The target is a universal stress protein: MYTILAPLDNDVDRATNQREFISELPSDPADVRIVLTHILEAAEREAPESMQRPDRVQTVKDVKADLEAEGYDVDVVEASTPPAEGILDLTNEVDSDLVVMGGRKRSPAGKALFGSVTQSVILDSEVPVVVAGDESRE

The starting design is a 68-residue minibinder: KLKILYVKFEPLYDGVDVFEIEFDNNGRERDVFVYYNGDKSLDKLMKFLKFLHPDLEEVEEFFEEFLQ

Here is the predicted structure of the unmutated complex.
């Protein structure tokens, strides 16, 4: 069983990039476990806790539905805050083999452009980190 | 079946490497950027590469040359 942790924010394009990467993997979906979580933004942390649950986030719901339709076993799990620490803790808790983050466009010099949460995860992760959509040229 | 076309190594941060892996998946070429912390474990990176490319001999031979 290969376990992939895919933290999602509210950006539809980044979430789509993450789902597409997973869908393009050469594995049988039956051999893969997908764990989704939500990266809470500052404004979302001010909402009531019942509204902060990952299973109520539209990008999470859409990605879960799409991957399940492809045959993947998909779990949605809540991560603690702050987001980078929560993702790293969850990586250990679910025994993840890979983390798939949502990417941004690469710079003209070919350098990856990603936010502070992704950077912190990359620096401290005990498993490889893929930044999906990193190859995009839009 | 997947075939690794090339691997490009590039240091990103102190202790973190970027592997740009291009592979052919049934005639579709795909670039994958893998961020890997060399202080943690090569075993997890190897597990990922074997997951992508189940023909382990080709992956292992390439990776041994690369990491010498």
């Amino acid at each position: 069983m290969y376990t992939i942790l895919a933290p999602l924010d509210n950006d539809v394009d980044r979430a789509t990039n993450q789902r597409e990467f997973i869908s393009e993997l050469p594995s049988d979906p039956a051999d893969v476990r997908i764990v989704l979580t939500h990266i809470l933004e500052a404004a979302e942390r001010e909402a009531p806790e019942s509204m902060q649950r990952p299973d109520r986030v539209q990008t999470v719901k859409d990605v879960k539905a799409d991957l399940e339709a492809e045959g993947y076993d998909v779990d949605v799990v809540e991560a603690s805050t702050p987001p980078a620490e929560g993702i790293l803790d969850l990586t250990n808790e679910v025994d993840s083999d890979l983390v798939v983050m949502g990417g941004r466009k690469r710079s003209p010099a070919g350098k990856a452009l990603f936010g502070s949460v992704t950077q912190s995860v990359i620096l401290d992760s005990e498993v490889p980190v893929v930044v999906a959509g990193d190859e995009s040229r839009e | 079946k997947l075939k690794i076309l090339y691997v490009k190594f590039e240091p990103l941060y102190d202790g973190v490497d970027v592997f740009e892996i291009e592979f052919d998946n049934n005639g579709r070429e795909r670039d994958v950027f893998v961020y890997y912390n060399g202080d943690k474990s090569l075993d997890k990176l190897m597990k990922f590469l074997k997951f992508l490319h189940p023909d382990l001999e080709e992956v292992e031979e390439f990776f041994e040359e690369f990491l010498q």

Every structure described here, and every gain, loss or lack of change in binding, is a computational estimate rather than a measurement.

## Variant 1

The binder receives L2Y, F33L and K44E. Its Leu2 touches target Pro26, Phe33 rests against target Arg106, and Lys44 forms a salt bridge with target Asp97. The mutations make predicted binding little different, so the starting design remains the reference, the best design so far, from which the next variant is built.

Leu33 gains a backbone hydrogen bond to target Val131, and binder Glu20 pairs with target Arg106. These gains may offset repulsion between the new Glu44 and target Asp97.

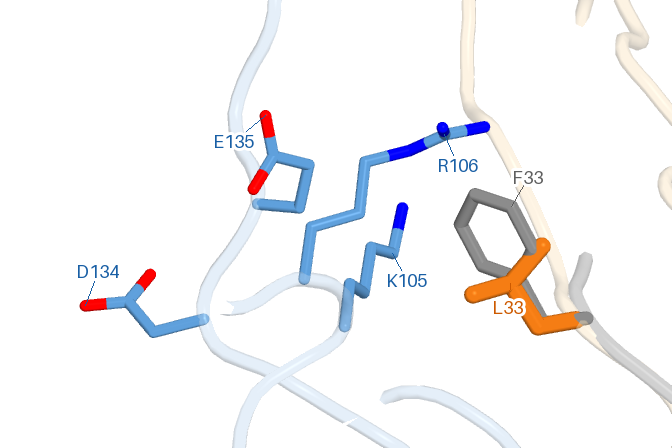
F33L near target Lys105 and Arg106, with the old side chain gray, the new one orange and target residues blue. The close-ups each come from a single predicted structure, whose polar contacts are dashed; a bond that most other predictions lack is treated as absent in the text.

## Variant 2

L2Y, L45H and F51W replace contacts with target Pro26, Pro128 and a patch of Tyr2, Leu25, Ser27 and Val32, respectively. When evaluated, they hurt predicted binding. The binder cannot be placed reliably, so crowding by tryptophan or burial of polar histidine is only a guess.

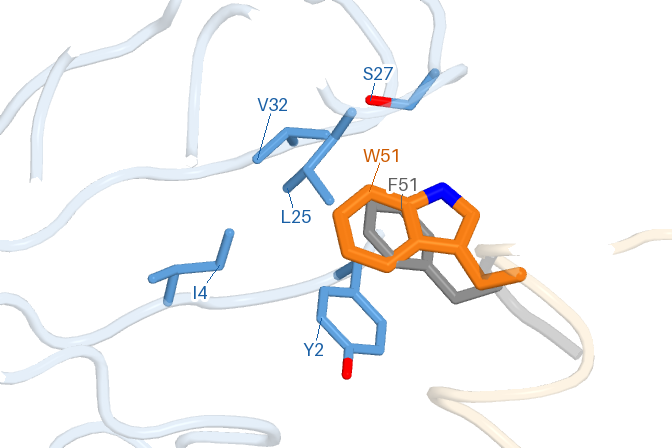
F51W near target Tyr2, Leu25, Ser27 and Val32.

## Variant 3

D31N changes a residue with no steady partner, while F33P and K40G replace neighbors of target Arg106 and Glu126. The predicted change in binding is negligible. Pro33 only grazes the target and Gly40 loses contact, but binder Tyr36 now meets target Val127 and Pro128, perhaps compensating.

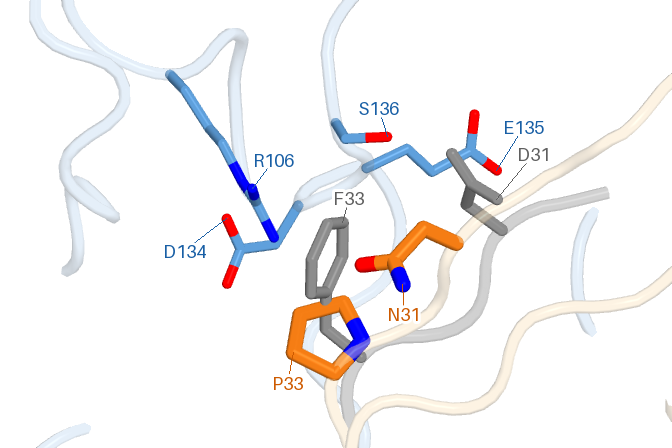
F33P and D31N near target Arg106 and Glu135.

## Variant 4

K44L, L45M and F48N alter the binder helix where it meets target Asp97, Pro128 and Leu98, respectively. According to the model, they likely diminish binding greatly. No dependable arrangement emerges. Swapping a large hydrophobic ring for polar asparagine is a plausible cause, though it is not tested alone.

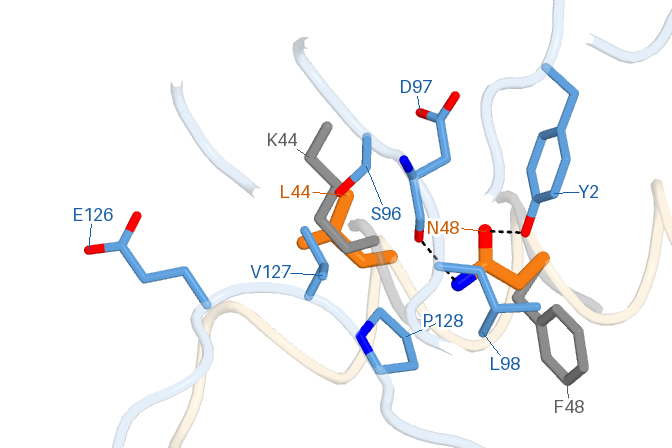
F48N and K44L near target Asp97, Leu98 and Val127.

## Variant 5

R30K, D31S and Y35H fall on the binder's third strand. Arg30 pairs with target Glu24, while Tyr35 lies against target Ala112, Phe114, Ile122, Val129 and Val131. With these mutations, affinity is expected to stay roughly put.

The binder shifts: His35 moves to target Leu123, and binder Phe33 takes over the contact with target Phe114 and a backbone bond to target Val129. One ring may be standing in for another.

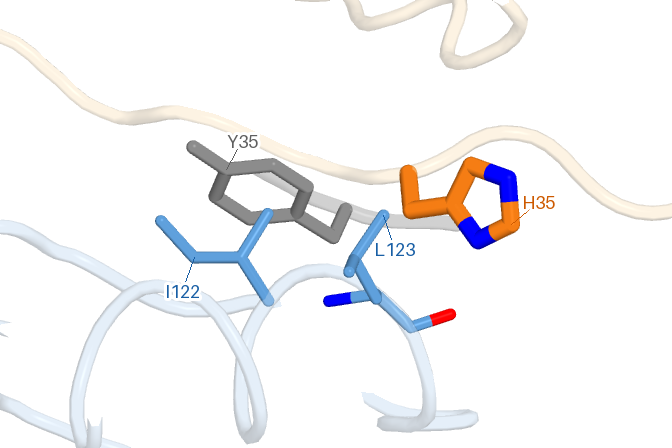
Y35H near target Ile122 and Leu123, with the old binder laid onto the new pose.

## Variant 6

F33Y, N37R and K44T change residues that engage target Arg106, the Leu123 backbone and Asp97. Predicted binding resembles that of the reference. Tyr33 and Arg37 keep the same partners, while Thr44 gives up the salt bridge and touches target Val127 and Pro128. That bridge appears dispensable here.

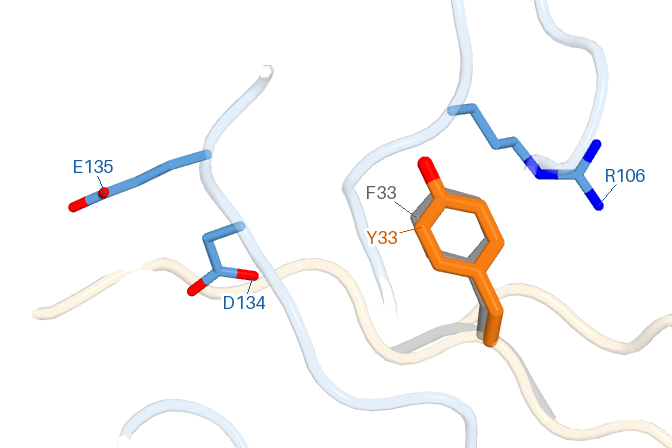
F33Y near target Arg106, Asp134 and Glu135.

## Variant 7

K40R, L45V, F51L and L52V alter contacts with target Glu126, Pro128, the Tyr2 patch and Pro26. They make little difference to predicted binding. The three smaller hydrophobic side chains retain most of their partners, suggesting that these sites tolerate trimming when they stay nonpolar.

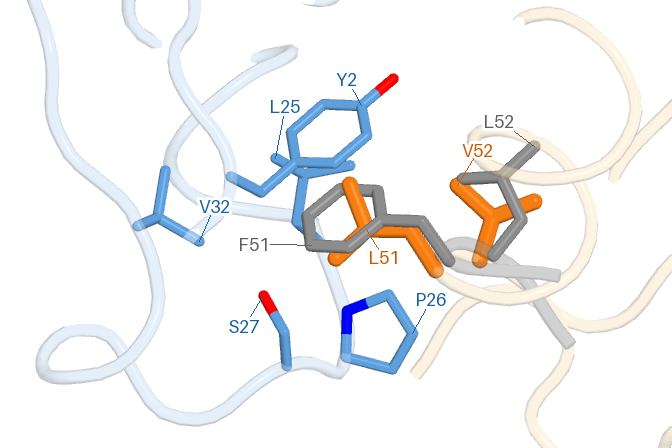
F51L and L52V near target Tyr2, Leu25 and Pro26.

## Variant 8

R30Y, Y35I, F51Y and L52R replace the partners of target Glu24, the Phe114 patch, the Tyr2 patch and Pro26. On evaluation, they badly hurt predicted binding. The placement is too uncertain to interpret, although losing a salt bridge and putting a charge into a nonpolar contact could both contribute.

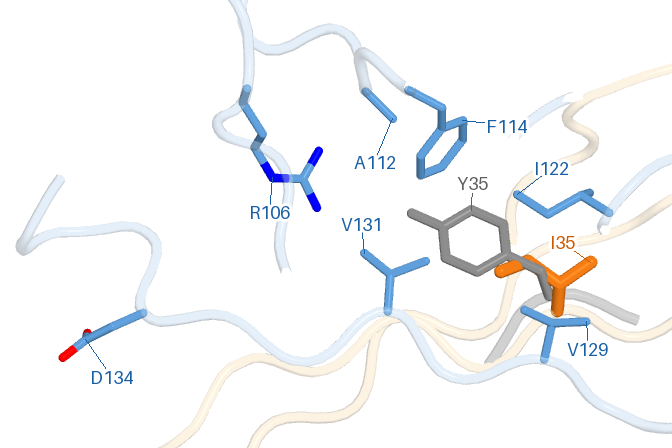
Y35I near target Phe114, Ile122 and Val131.

## Variant 9

R30K, V32Y, Y35W and L45F change residues touching target Glu24, Phe21, the Phe114 patch and Pro128. The computed change in binding is about nil. Trp35 keeps most of the patch and Tyr32 adds a hydrogen bond to target Glu24, but Phe45 only brushes target Pro128. Together, the larger rings seem to offer no net advantage.

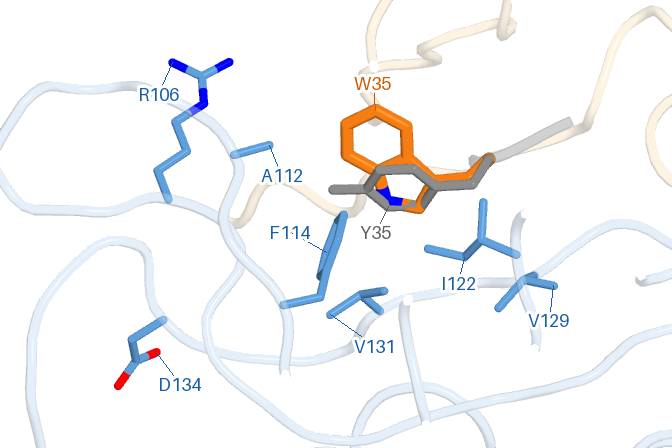
Y35W near target Ala112, Phe114, Ile122 and Val131.

## Variant 10

F23Y and D31A change residues without steady target contacts, and N37K replaces a hydrogen-bond partner of the target Leu123 backbone. By the model's account, they likely enhance binding, and this variant becomes the reference.

Lys37 preserves that bond. Tyr23 reaches target Phe21 and hydrogen-bonds to target Glu24, an acceptor well suited to its added hydroxyl. Binder Ala31 and Glu29 form backbone bonds to target Gly133 and Ser136. Either the hydroxyl or the extended strand pairing could explain the gain.

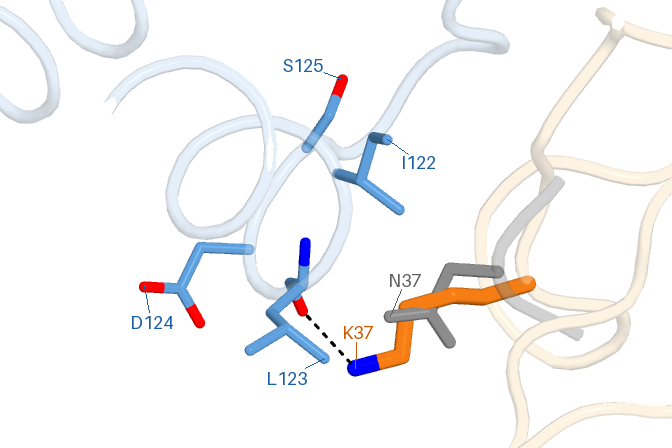
N37K near target Leu123 and Asp124.

## Variant 11

E10V and L56P change residues with no lasting target contact. R30K replaces an arginine that now bridges target Glu20 and Glu24 and bonds to the target Gly133 backbone. With these mutations, affinity is predicted to decrease.

Lys30 keeps only the bridge to target Glu24. Arginine's broad charged group can serve more partners than lysine's, which may matter more here than in variants 5 and 9, where the replaced arginine had a simpler role.

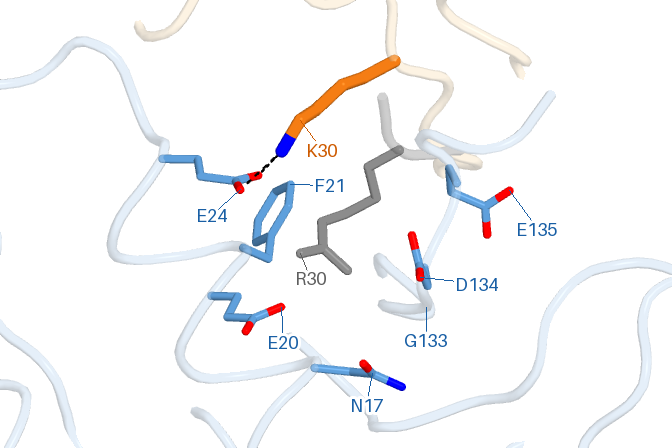
R30K near target Glu20, Glu24 and Gly133.

## Variant 12

K1S, L2M, N25V and Y35F come together. Lys1 has no steady partner, Leu2 skims target Glu24 and Pro26, Asn25 touches target Glu24, and Tyr35 covers the target's Phe114 patch. Predicted binding far surpasses that of the reference, which this variant replaces.

Met2 settles along target Glu24, Leu25 and Pro26, while Val25 and Phe35 keep the existing contacts. Binder Ser41 gains a bond to the target Glu126 backbone. Flexible methionine may fit the target loop better, and phenylalanine may suit a hydrophobic patch better without tyrosine's hydroxyl, but neither effect is isolated.

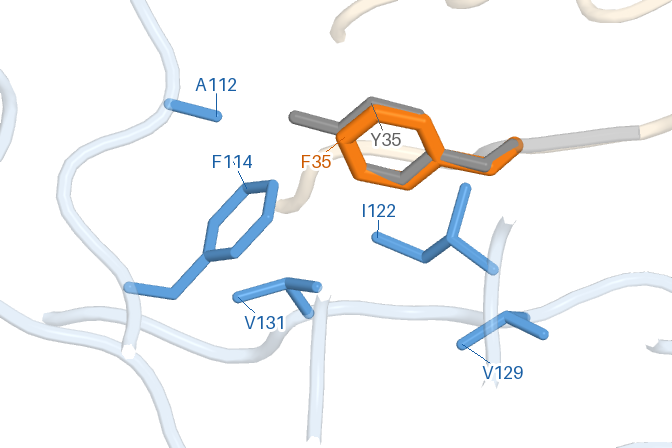
Y35F near target Phe114, Ile122 and Val131.

## Variant 13

F33Y and F35K change residues whose backbones pair with target Val131 and Val129, while K44T and L45I alter contacts with target Asp97 and Pro128. They make predicted binding much weaker.

The binder shifts, with Tyr33 taking over the target's Phe114 patch and Met2 leaving its loop contacts. Charged lysine probably suits that patch poorly. A similar shift is tolerated in variant 5, but this reference may have more to lose.

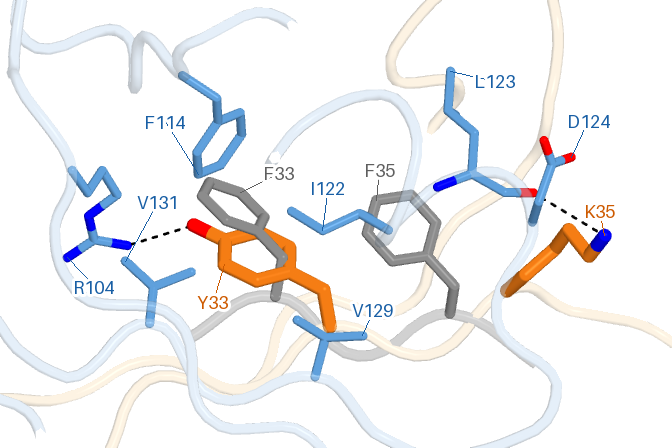
F33Y and F35K near target Phe114, Ile122 and Leu123, with the old binder laid onto the new pose.

## Variant 14

E29K, F33N and K47S affect a faint contact with target Glu135, a backbone partner of target Val131, and a lysine that lies against target Tyr2 and bridges to Asp97. When evaluated, they sharply reduce predicted binding. Asn33 keeps the backbone bond, but short Ser47 loses the bridge and binder Met2 slips from target Glu24 and Leu25. Both losses may contribute.

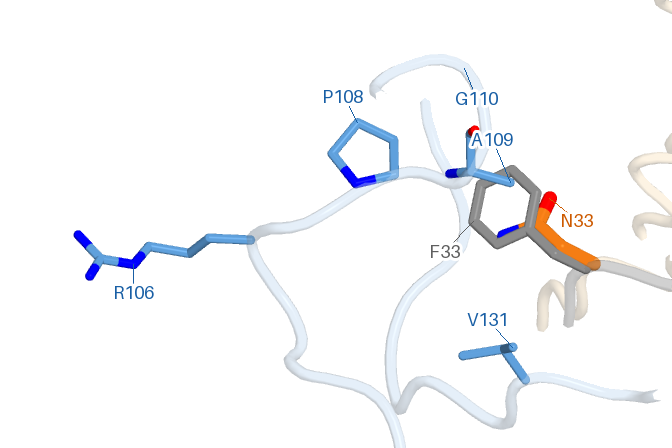
F33N near target Arg106, Gly110 and Val131.

## Variant 15

F33L, K40L and L45I replace neighbors of target Val131, Glu126 and Pro128. The predicted change in binding is a large decrease. Leu33 and Ile45 keep their partners, and Leu40 loses only a faint contact. Binder Met2, Val32 and Ser41 shed some interactions, but the contacts do not clearly explain so large a drop.

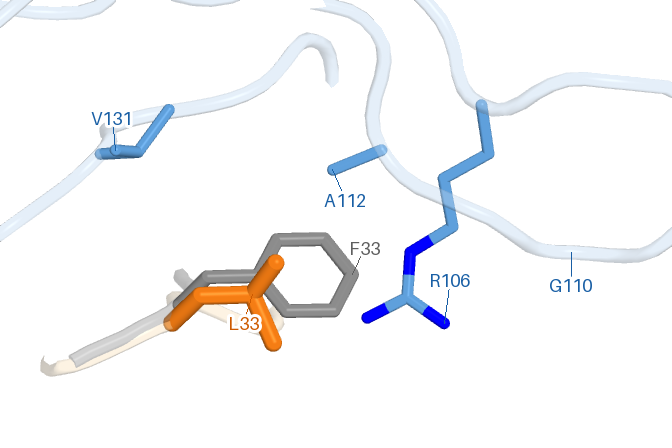
F33L near target Ala112 and Val131.

## Variant 16

E10V changes a residue that grazes target Gly110, while K44T and K47E remove both lysines paired with target Asp97. The model indicates that they likely diminish binding greatly. Thr44 retains only target Pro128, and Glu47 has no steady partner. Since variant 6 tolerates K44T, the likelier problem is reversing the remaining positive charge beside the aspartate.

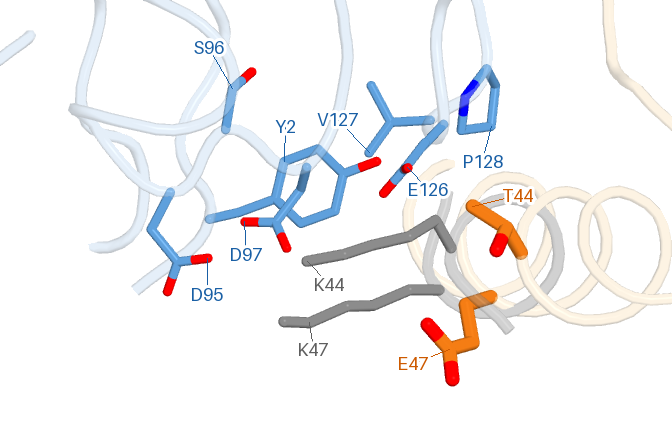
K44T and K47E near target Tyr2, Asp97 and Pro128.

## Variant 17

E29F, Y36I and L52M alter a slight contact with target Glu135 and firmer ones with target Pro128 and Pro26. With these mutations, affinity is expected to fall steeply. Ile36 holds its contact, but Met52 switches to target Phe21 and binder Met2 loses target Glu24 and Leu25. Disturbed packing around that loop may be responsible.

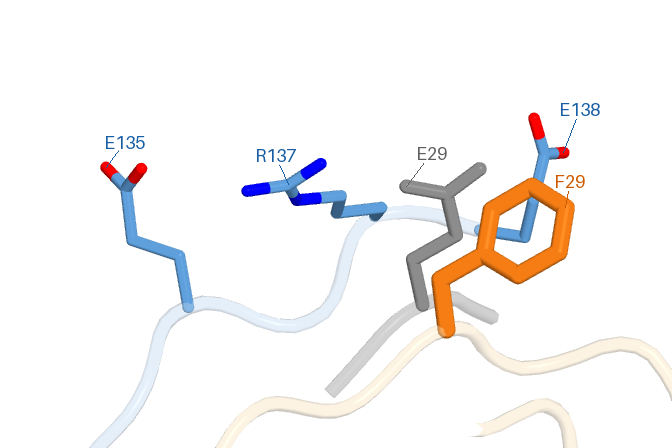
E29F near target Glu135, Arg137 and Glu138.

## Variant 18

E29K, F33K and Y36L change strand residues beside target Glu135, Val131 and Pro128. Predicted binding trails far behind that of the reference. The binder shifts, Lys33 lacks the backbone bond to target Val131, and binder Tyr23 loses its hydrogen bond to target Glu24. Added positive charge near target Arg106 may unsettle the strand.

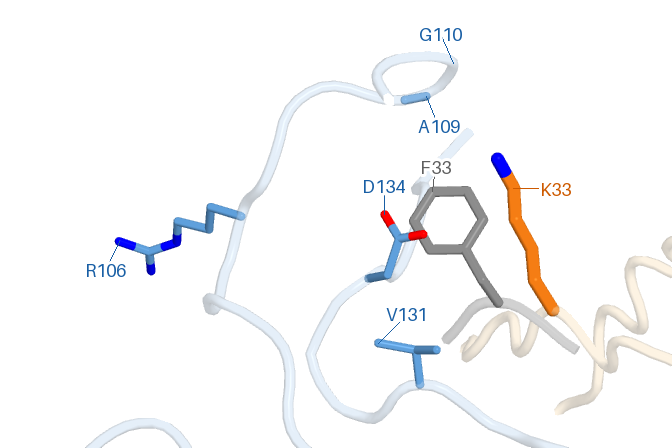
F33K near target Arg106, Val131 and Asp134.

## Variant 19

Y23H and R30K change two partners of target Glu24, and F48R replaces a ring nestled against target Phe21 and Leu98. They make predicted binding much weaker, and no trustworthy complex results. As in variant 4, a polar side chain at the hydrophobic site of binder position 48 is a likely contributor.

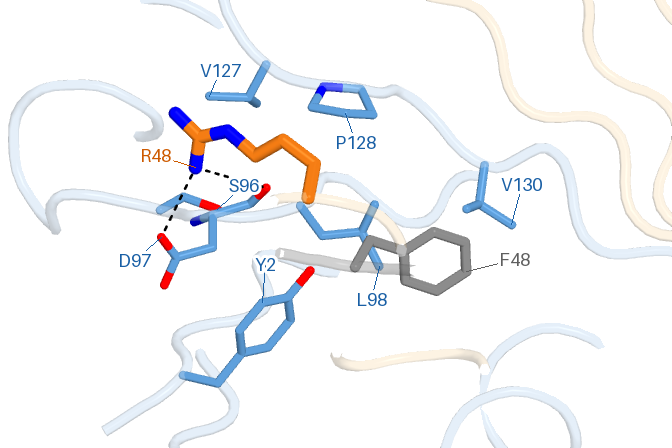
F48R near target Asp97, Leu98 and Val130.

## The design and its interface

The best design overall is variant 12, which carries F23Y, D31A and N37K forward and adds K1S, L2M, N25V and Y35F. It is predicted to bind far better than the start, with a confidently modelled interface.

Its sequence is: SMKILYVKFEPLYDGVDVFEIEYDVNGRERAVFVFYKGDKSLDKLMKFLKFLHPDLEEVEEFFEEFLQ

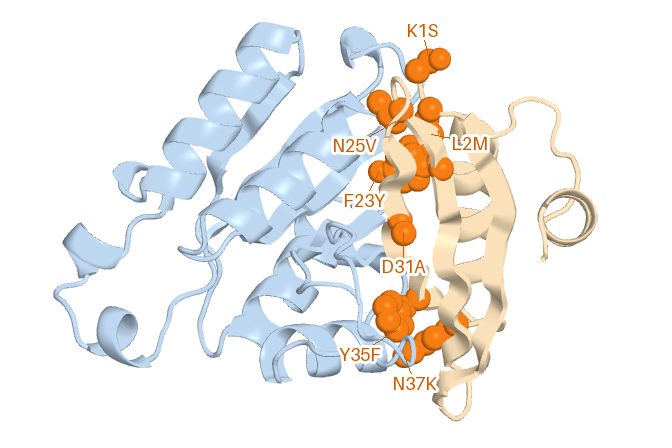
The final complex, with the target pale blue, the binder pale orange and side chains that differ from the start as orange spheres.

The predictions favor a binder strand whose positions 33 and 35 pair backbone to backbone with target Val131 and Val129, with an aromatic ring at 35 covering target Phe114 and Ile122. On the binder helix, they favor phenylalanine at 48 against target Phe21 and Leu98, nonpolar residues at 45, 51 and 52, and a positive charge facing target Asp97, especially from position 47. Around target Glu24, the preferred binder residues are a hydrogen-bonding Tyr23, a salt-bridging Arg30 and hydrophobic Met2 and Val25.

Because mutations always come in groups, each preference is an inference. With that caution, the predictions argue against polar residues at binder position 48, lysine at 33 or 35, leaving target Asp97 without a positive partner, and combinations that pull binder Met2 away from the target loop.